# Swaps in a minibinder against a Moraxella SMI1 / KNR4 family protein

This site on a Moraxella SMI1 / KNR4 family protein posed a mixed chemical problem. Acidic side chains lay among leucine-rich loops and exposed stretches of backbone, so a binder had to cover greasy surface while satisfying the polar groups scattered across it. The starting design, a 64-residue minibinder, approached with an arginine-rich first helix and a short strand.

Target sequence: MTTYELFDPLKKIGIKWCLNKNLGSDFGSVSFYFDGVWYPKEPLDNYNLHTIFSNLKNSITEPYYSGGTTGQEFGEKEFDIELLNNLELPNLISIETTELTGIVSDDCSYGCLVVYIGFSGKTERIFYSFDLGATYKELRLARGTFENLIHQVPALK

Starting binder sequence: GREERVERAKRLFLIHMREVIRRMRRRGIDSEELLERAYRIILERVLAYALGLAPFRFSYSEVI

Predicted starting complex, target first:
């Protein structure tokens, strides 16, 4: 089995995946890296990676992502779980990790990854949760870091 | 336990319905049929998850 691994230049975010040839060329496992932690640590191995990678790439094509010049940025606002839970829609981009967040384990060992990205000038604020949005942590990286990582992920057939 | 599973189910519903609405607005889609279909699919799967009958699985491409 071949494992592929990508990181941003500062090794703050990353993605790794492994193809399961027994299930077909596009099936396997995937984990995401945030500030020293791979999630899931023990991923399932039967995910449709074509779908996951397509959804990741589609998440970063939102007009907000390309058009943050209108003064509509999330900026330095406090990330407030109650704002999100009340269906208020601040200037954040939701990153779809469907197969991981779509199959949720009872102990959050997998399926509980939630990721939002907002911008503040030249800073990219990445808000991530390993407990399905109950608590979040933040990474502050150079704007475009997540997009550049996802662009390196191959197109699978 | 059961209580944590129900709280996760509530968050799954809010997260996914909010994102469907955001994507509809950004694409200029004003379709009651699409929104109702998304609501039914997401609710059905969230309830199955909360009852321990199935893992929750959903992709936005199923509705938009």

All structures and outcomes described here were computed, and none was measured by experiment. Each variant was compared with the working design, meaning the best one up to that point.

## R5Y

The binder's Arg5, early in the first helix, formed a salt bridge with the target's Asp106. With R5Y, the binder was predicted to bind about as strongly as before. Tyrosine rested against the same aspartate, suggesting that the charge pair was dispensable. The swap was not kept.

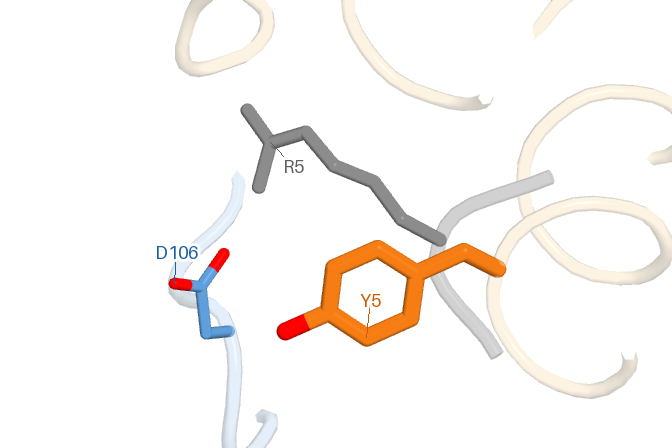
R5Y beside the target's Asp106, with the old side chain gray, the new one orange and target residues blue. These views use one predicted model apiece and draw its polar contacts as dashes; the description keeps to bonds found in a majority of the models.

## E19R

Glu19, midway along the same helix, only grazed the target's Ser94. E19R stabilized the modelled complex and entered the working design.

Arginine lay against the target's Glu96, and the pose shifted: the binder's Arg18 gained hydrogen bonds to the backbone of target Asn86 and Leu87, and its Arg25 paired with target Glu88. Removing a negative charge near Glu96 probably helped.

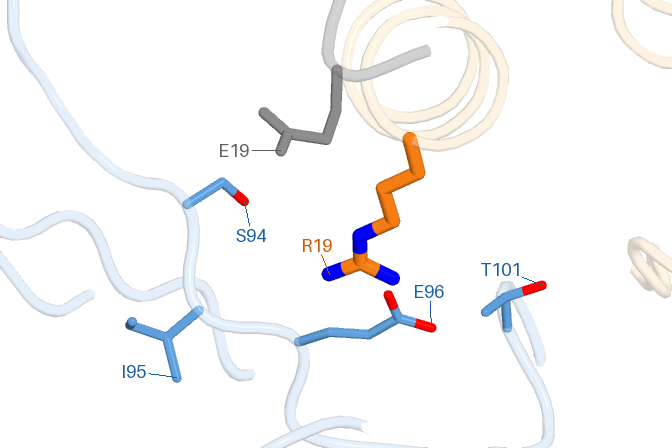
E19R with the target's Ser94, Ile95, Glu96 and Thr101.

## R19E/I64E

The binder's Arg19 lay against the target's Glu96, while its terminal Ile64 had no lasting contact. The R19E/I64E form was predicted to grip less tightly and was dropped.

Glu19 hydrogen-bonded to target Ser94 but sat close to Glu96, and Glu64 found no partner. Repulsion at position 19 was the likelier cause, though the swaps were not separated.

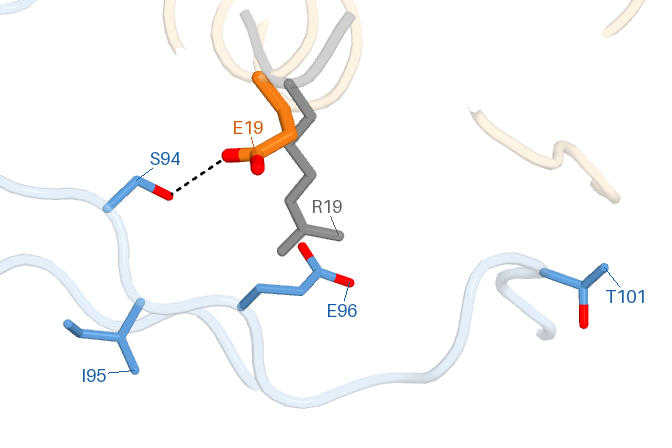
R19E with the target's Ser94, Ile95, Glu96 and Thr101.

## H16F/V46T

His16 in the binder's first helix brushed the target's Gly102, and Val46 in its second helix made no consistent contact. H16F/V46T was predicted to be roughly neutral for binding, and neither swap was kept.

Phenylalanine settled against Gly102, while Thr46 remained out of contact. The binder's Phe56 lost its own contact with that glycine, so one ring may simply have replaced another.

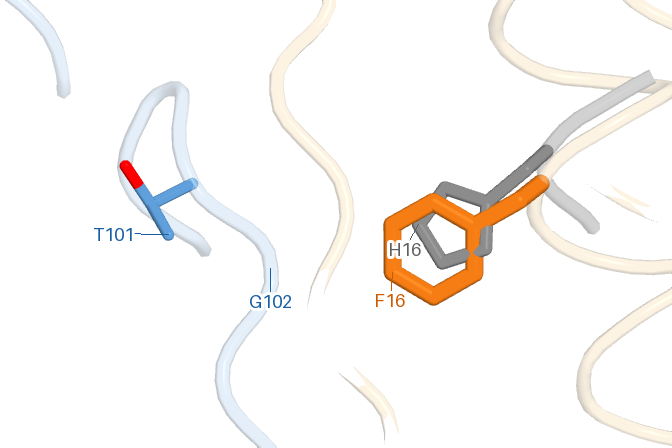
H16F beside the target's Thr101 and Gly102.

## R11F/R18E

The binder's Arg11 covered the target's Leu132, Gly133 and Ala134 and hydrogen-bonded to the Leu132 backbone. Its Arg18 bonded to target Tyr116 and the backbone of Leu84, Asn86 and Leu87, while touching Leu87 and Leu89. With R11F/R18E, predicted binding fell sharply, and the variant was discarded.

No reliable pose emerged, so new contacts could not be assigned. Neither replacement side chain could donate hydrogen bonds to backbone carbonyls, a plausible cause that could not be pinned on either swap.

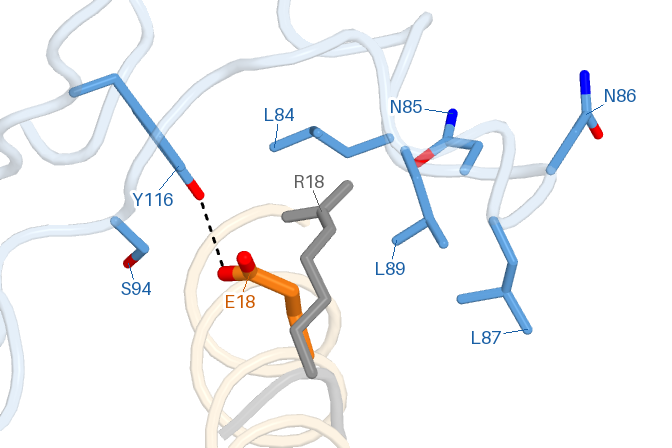
R18E with the target's Leu84, Asn85, Asn86, Leu87, Leu89, Ser94 and Tyr116.

## H16M

The binder's His16 still made only glancing contact with the target's Gly102. In the H16M variant, the predicted association was stronger, and methionine joined Arg19 in the working design.

Met16 had no persistent target contact. The binder's Ile15 gained contact with target Leu132, but that had also happened in variants that did not improve. The contacts left this gain unexplained.

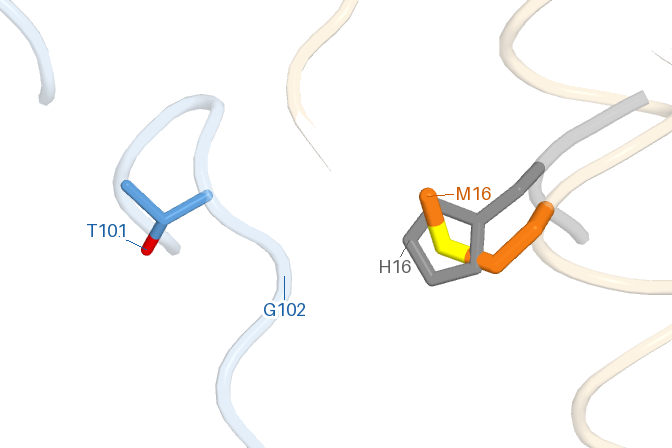
H16M beside the target's Thr101 and Gly102.

## R5Y/F58Y

The binder's Arg5 paired with the target's Asp106, and Phe58, in the binder's strand, made backbone hydrogen bonds with target Thr101 and Gly102. Given R5Y/F58Y, the binder was expected to bind less strongly, so both swaps were dropped.

Tyr5 scarcely reached Asp106, and Tyr58 kept the bond to Thr101 but not to Gly102. Since R5Y alone had been neutral in the starting design, poorer strand pairing was the likelier explanation.

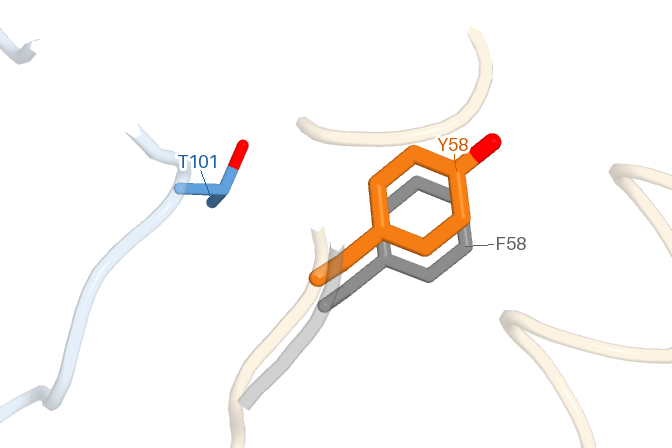
F58Y beside the target's Thr101.

## R18K/R22F

The binder's Arg18 touched the target's Leu87 and Leu89 and bonded to Tyr116 and the backbone of Leu84 and Asn86. One helical turn along, Arg22 bonded to the backbone of target Leu92 and lay against Ser94. R18K/R22F destabilized the computed complex and was set aside.

Lysine kept the backbone bonds but lost Tyr116, while phenylalanine traded its predecessor's hydrogen bond for contact with target Leu89 and Ile93. Binder salt bridges to target Glu88 and Glu62 also disappeared. The added greasy contact apparently did not repay the polar losses.

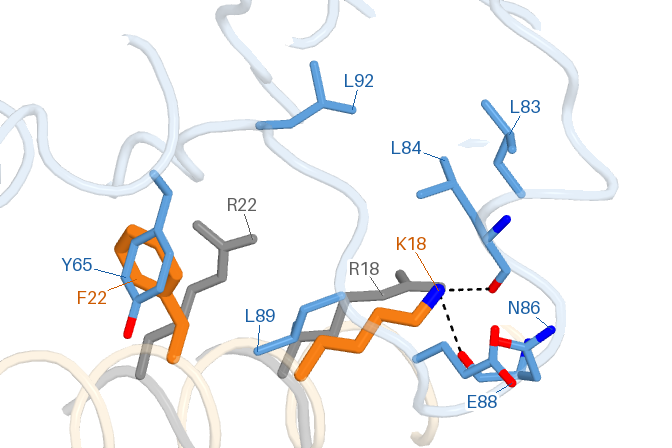
R18K/R22F with the target's Tyr65, Leu83, Leu84, Asn86, Glu88, Leu89 and Leu92.

## R18Y/I21R

The binder's Arg18 still bridged the target's Tyr116 and the loop around Asn86, and its Ile21 rested on target Leu87. The R18Y/I21R form gripped more tightly in the prediction and became the working design.

Tyr18 nestled among target Leu84, Leu89, Pro90, Ser94 and Tyr116, hydrogen-bonding to the backbone of Pro90 and Leu92. Arg21 took over the backbone bonds to Leu84 and Asn86 and added Leu87. The pair seemed to divide the labor, with a ring filling the hydrophobic recess and an arginine satisfying the neighboring carbonyls.

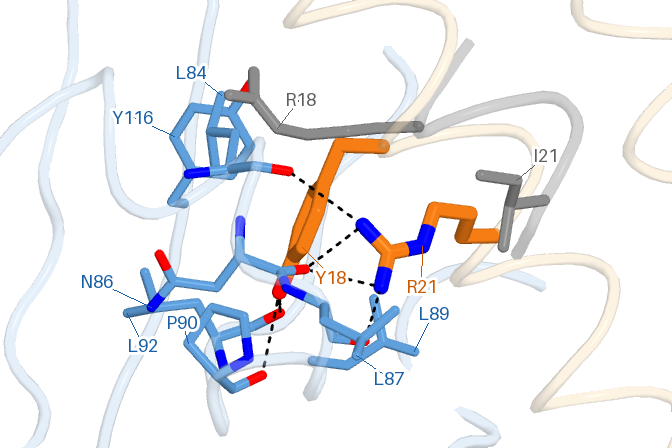
R18Y/I21R with the target's Leu84, Asn86, Leu87, Leu89, Pro90, Leu92 and Tyr116.

## Y18R/R19E

The binder's Tyr18 occupied that recess, while Arg19 now only skimmed the target around Ser94, Glu96 and Thr101. Y18R/R19E was predicted to be severely detrimental to binding and was not adopted.

Arg18 reached target Leu84 and Tyr116 but lacked the bonds to Pro90 and Leu92, and the binder's Arg21 lost its bond to Asn86. Glu19 again approached the like-charged Glu96. A poorer fit and repulsion may both have contributed.

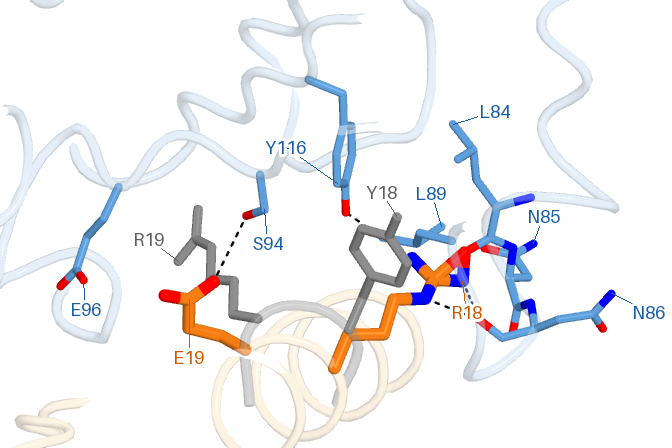
Y18R/R19E with the target's Leu84, Asn85, Asn86, Leu89, Ser94, Glu96 and Tyr116.

## R5Q/M16F

The binder's Arg5 paired with the target's Asp106, and its Met16 by now touched target Thr101. With R5Q/M16F, predicted binding stayed about level, and the working design stood.

Neither new side chain held a stable contact. Both old contacts therefore looked expendable, in line with the earlier result at position 5.

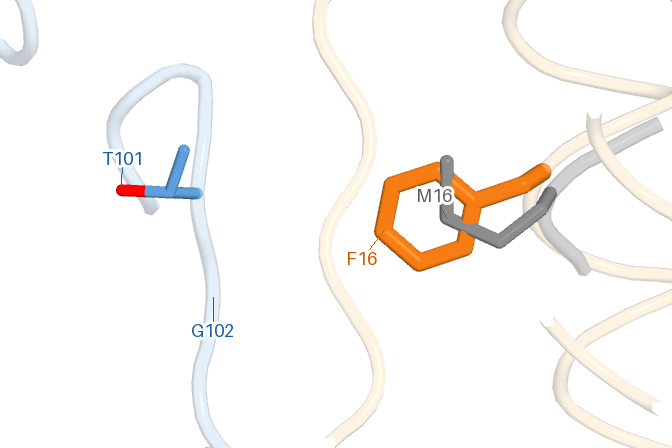
M16F beside the target's Thr101 and Gly102.

## R26H/F56L

Arg26, late in the binder's first helix, formed salt bridges with the target's Glu62 and Glu96 and contacted Asn58 and Ser59. The binder's Phe56 covered target Gly102. In the R26H/F56L variant, the modelled association was about as strong as before, and neither swap was retained.

Histidine gave up the salt bridges but hydrogen-bonded to target Thr61, and leucine still covered Gly102. The binder's Arg19 also gained bonds to target Ser94 and Ile95, which may have offset the losses.

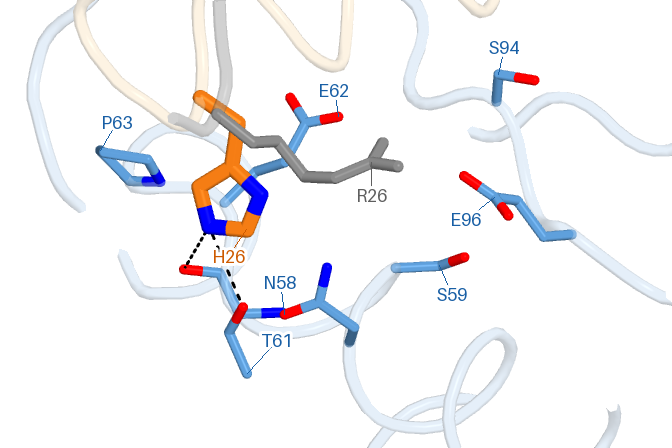
R26H with the target's Asn58, Ser59, Thr61, Glu62, Pro63, Ser94 and Glu96.

## R19A

The binder's Arg19 made only light contact with the target's Ser94, Glu96, Thr101, Gly102 and Leu113. Edited by R19A, the binder was predicted to bind about as strongly, and arginine stayed.

Alanine merely brushed Ser94. Its adequacy suggested that the earlier benefit of E19R owed more to removing glutamate than to adding arginine, although the surrounding design had since changed.

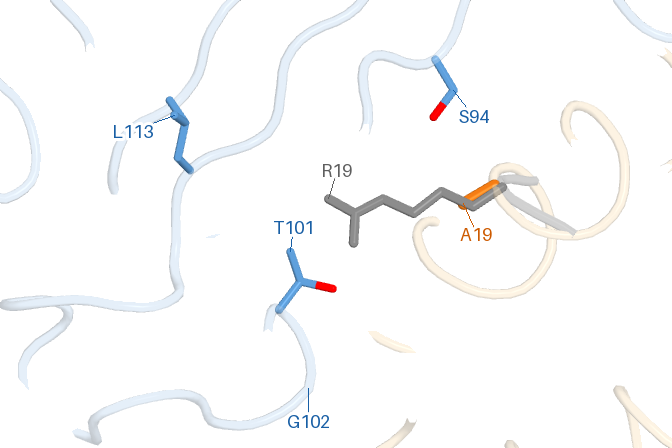
R19A with the target's Ser94, Thr101, Gly102 and Leu113.

## M16N

The binder's Met16 rested on the target's Thr101. M16N left the computed stability of the complex essentially unchanged and was not carried forward.

Asparagine kept that contact and added a hydrogen bond to Thr101, while bonds from binder Arg11 to target Asp131 and binder Tyr60 to target Glu96 lapsed. Position 16 appeared to tolerate quite different chemistries in this design.

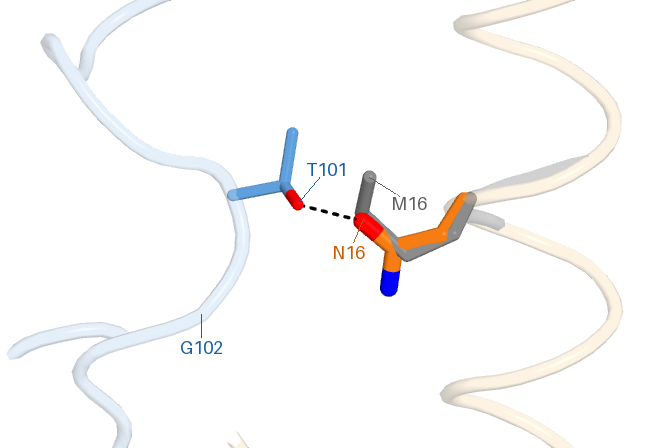
M16N beside the target's Thr101 and Gly102.

## M16F/Y18R

The binder's Met16 touched the target's Thr101, and its Tyr18 sat in the recess, bonded to target Pro90 and Leu92. The M16F/Y18R form was predicted to grip far less tightly and was dropped.

Phe16 lay against target Gly102 and Val104. Arg18 returned to the backbone of target Leu84, Asn86 and Leu87, and the binder's Arg21 lost Asn86, though it gained a salt bridge to Glu88. Because M16F had been tolerated alongside R5Q, suspicion fell on Y18R, which removed the ring and may have set the arginines competing for the same carbonyls.

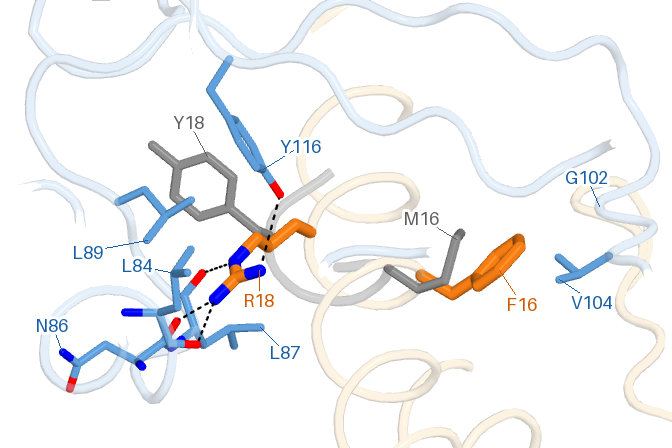
M16F/Y18R with the target's Leu84, Asn86, Leu87, Leu89, Gly102, Val104 and Tyr116.

## Y18E/Y49K

The binder's Tyr18 filled the recess, whereas Tyr49, in its second helix, hardly reached the target's Asp106. Y18E/Y49K was predicted to be strongly detrimental to binding, and neither swap was kept.

Glu18 touched only target Leu89 and Tyr116, with no backbone bonds. Lys49 formed a salt bridge to Asp106, but the binder's Arg5 and Arg8 lost their bonds to that residue. A carboxylate among leucines and carbonyls was probably costly, while the lysine seemed only to displace existing partners.

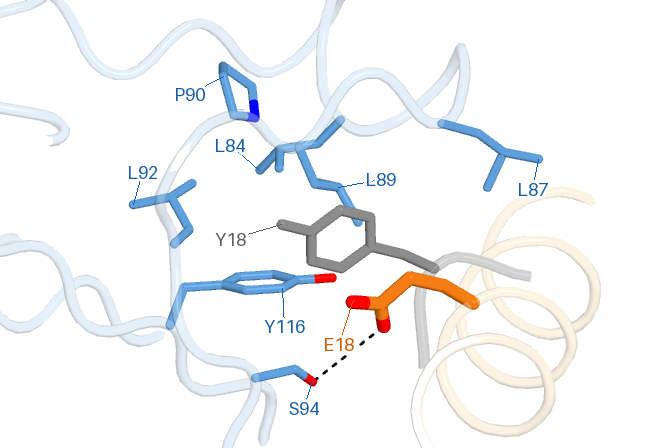
Y18E with the target's Leu84, Leu87, Leu89, Pro90, Leu92, Ser94 and Tyr116.

## P55E/F58I

Pro55, in the loop before the binder's strand, had no lasting contact, and Phe58 by now only grazed the target's Thr101. With P55E/F58I, predicted binding rose, and both swaps were kept.

Ile58 lay against Thr101 and restored the backbone hydrogen bonds to target Thr101 and Gly102. Glu55 contacted target Ser105 and Asp106 and bonded to the Asp106 backbone, despite the nearby like charge. Beta-branched isoleucine suits a strand, and removing proline may have freed the preceding loop, but neither swap was tested alone.

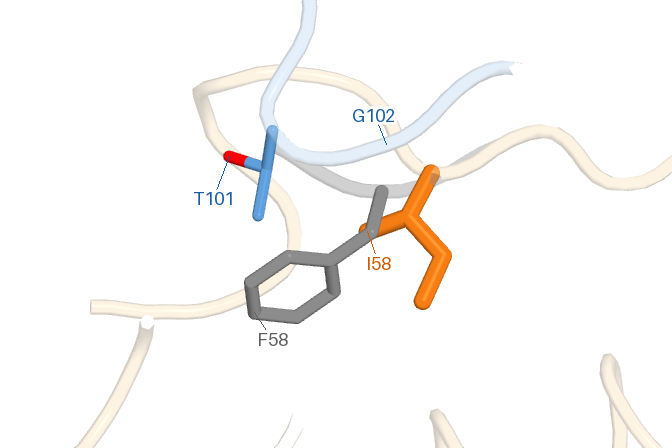
F58I beside the target's Thr101 and Gly102.

## The final design

The best design overall carried H16M/R18Y/E19R/I21R/P55E/F58I. It was predicted to bind far better than the starting design, with a confidently modelled interface.

Final binder sequence: GREERVERAKRLFLIMMYRVRRRMRRRGIDSEELLERAYRIILERVLAYALGLAEFRISYSEVI

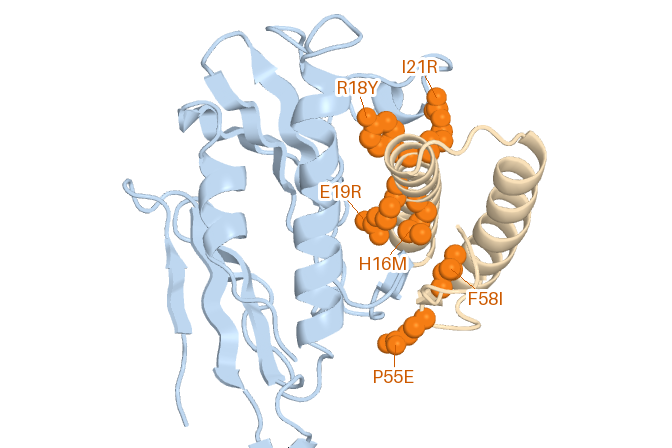
The whole final complex, with the target pale blue, the binder pale orange and side chains that differ from the start shown as orange spheres.

## What the predictions favor

The predictions favored tyrosine at binder position 18 together with arginine at 21, the ring packing among the target's Leu84, Leu89, Pro90 and Tyr116 and the arginine bonding to the adjacent loop backbone. Every variant that then replaced the tyrosine fared much worse, though each carried a second swap. Along the strand, they favored backbone pairing with target Thr101 and Gly102, with isoleucine at binder position 58 accompanied by glutamate at 55.

The binder's Arg11 and Arg22 also bonded to target backbone and looked worth preserving, although neither was changed alone. Its Leu12 and Ile15 supplied hydrophobic cover around target Leu132 but went untested. Positions 5, 26 and 56 tolerated the neutral replacements tried, as did 16 once the tyrosine was in place, even though methionine had earlier beaten histidine there.

The main things to avoid were glutamate at binder position 18, glutamate at 19 beside the target's Glu96, and arginines at both 18 and 21. Overall, the predictions favored a filled recess and satisfied backbone groups over additional salt bridges.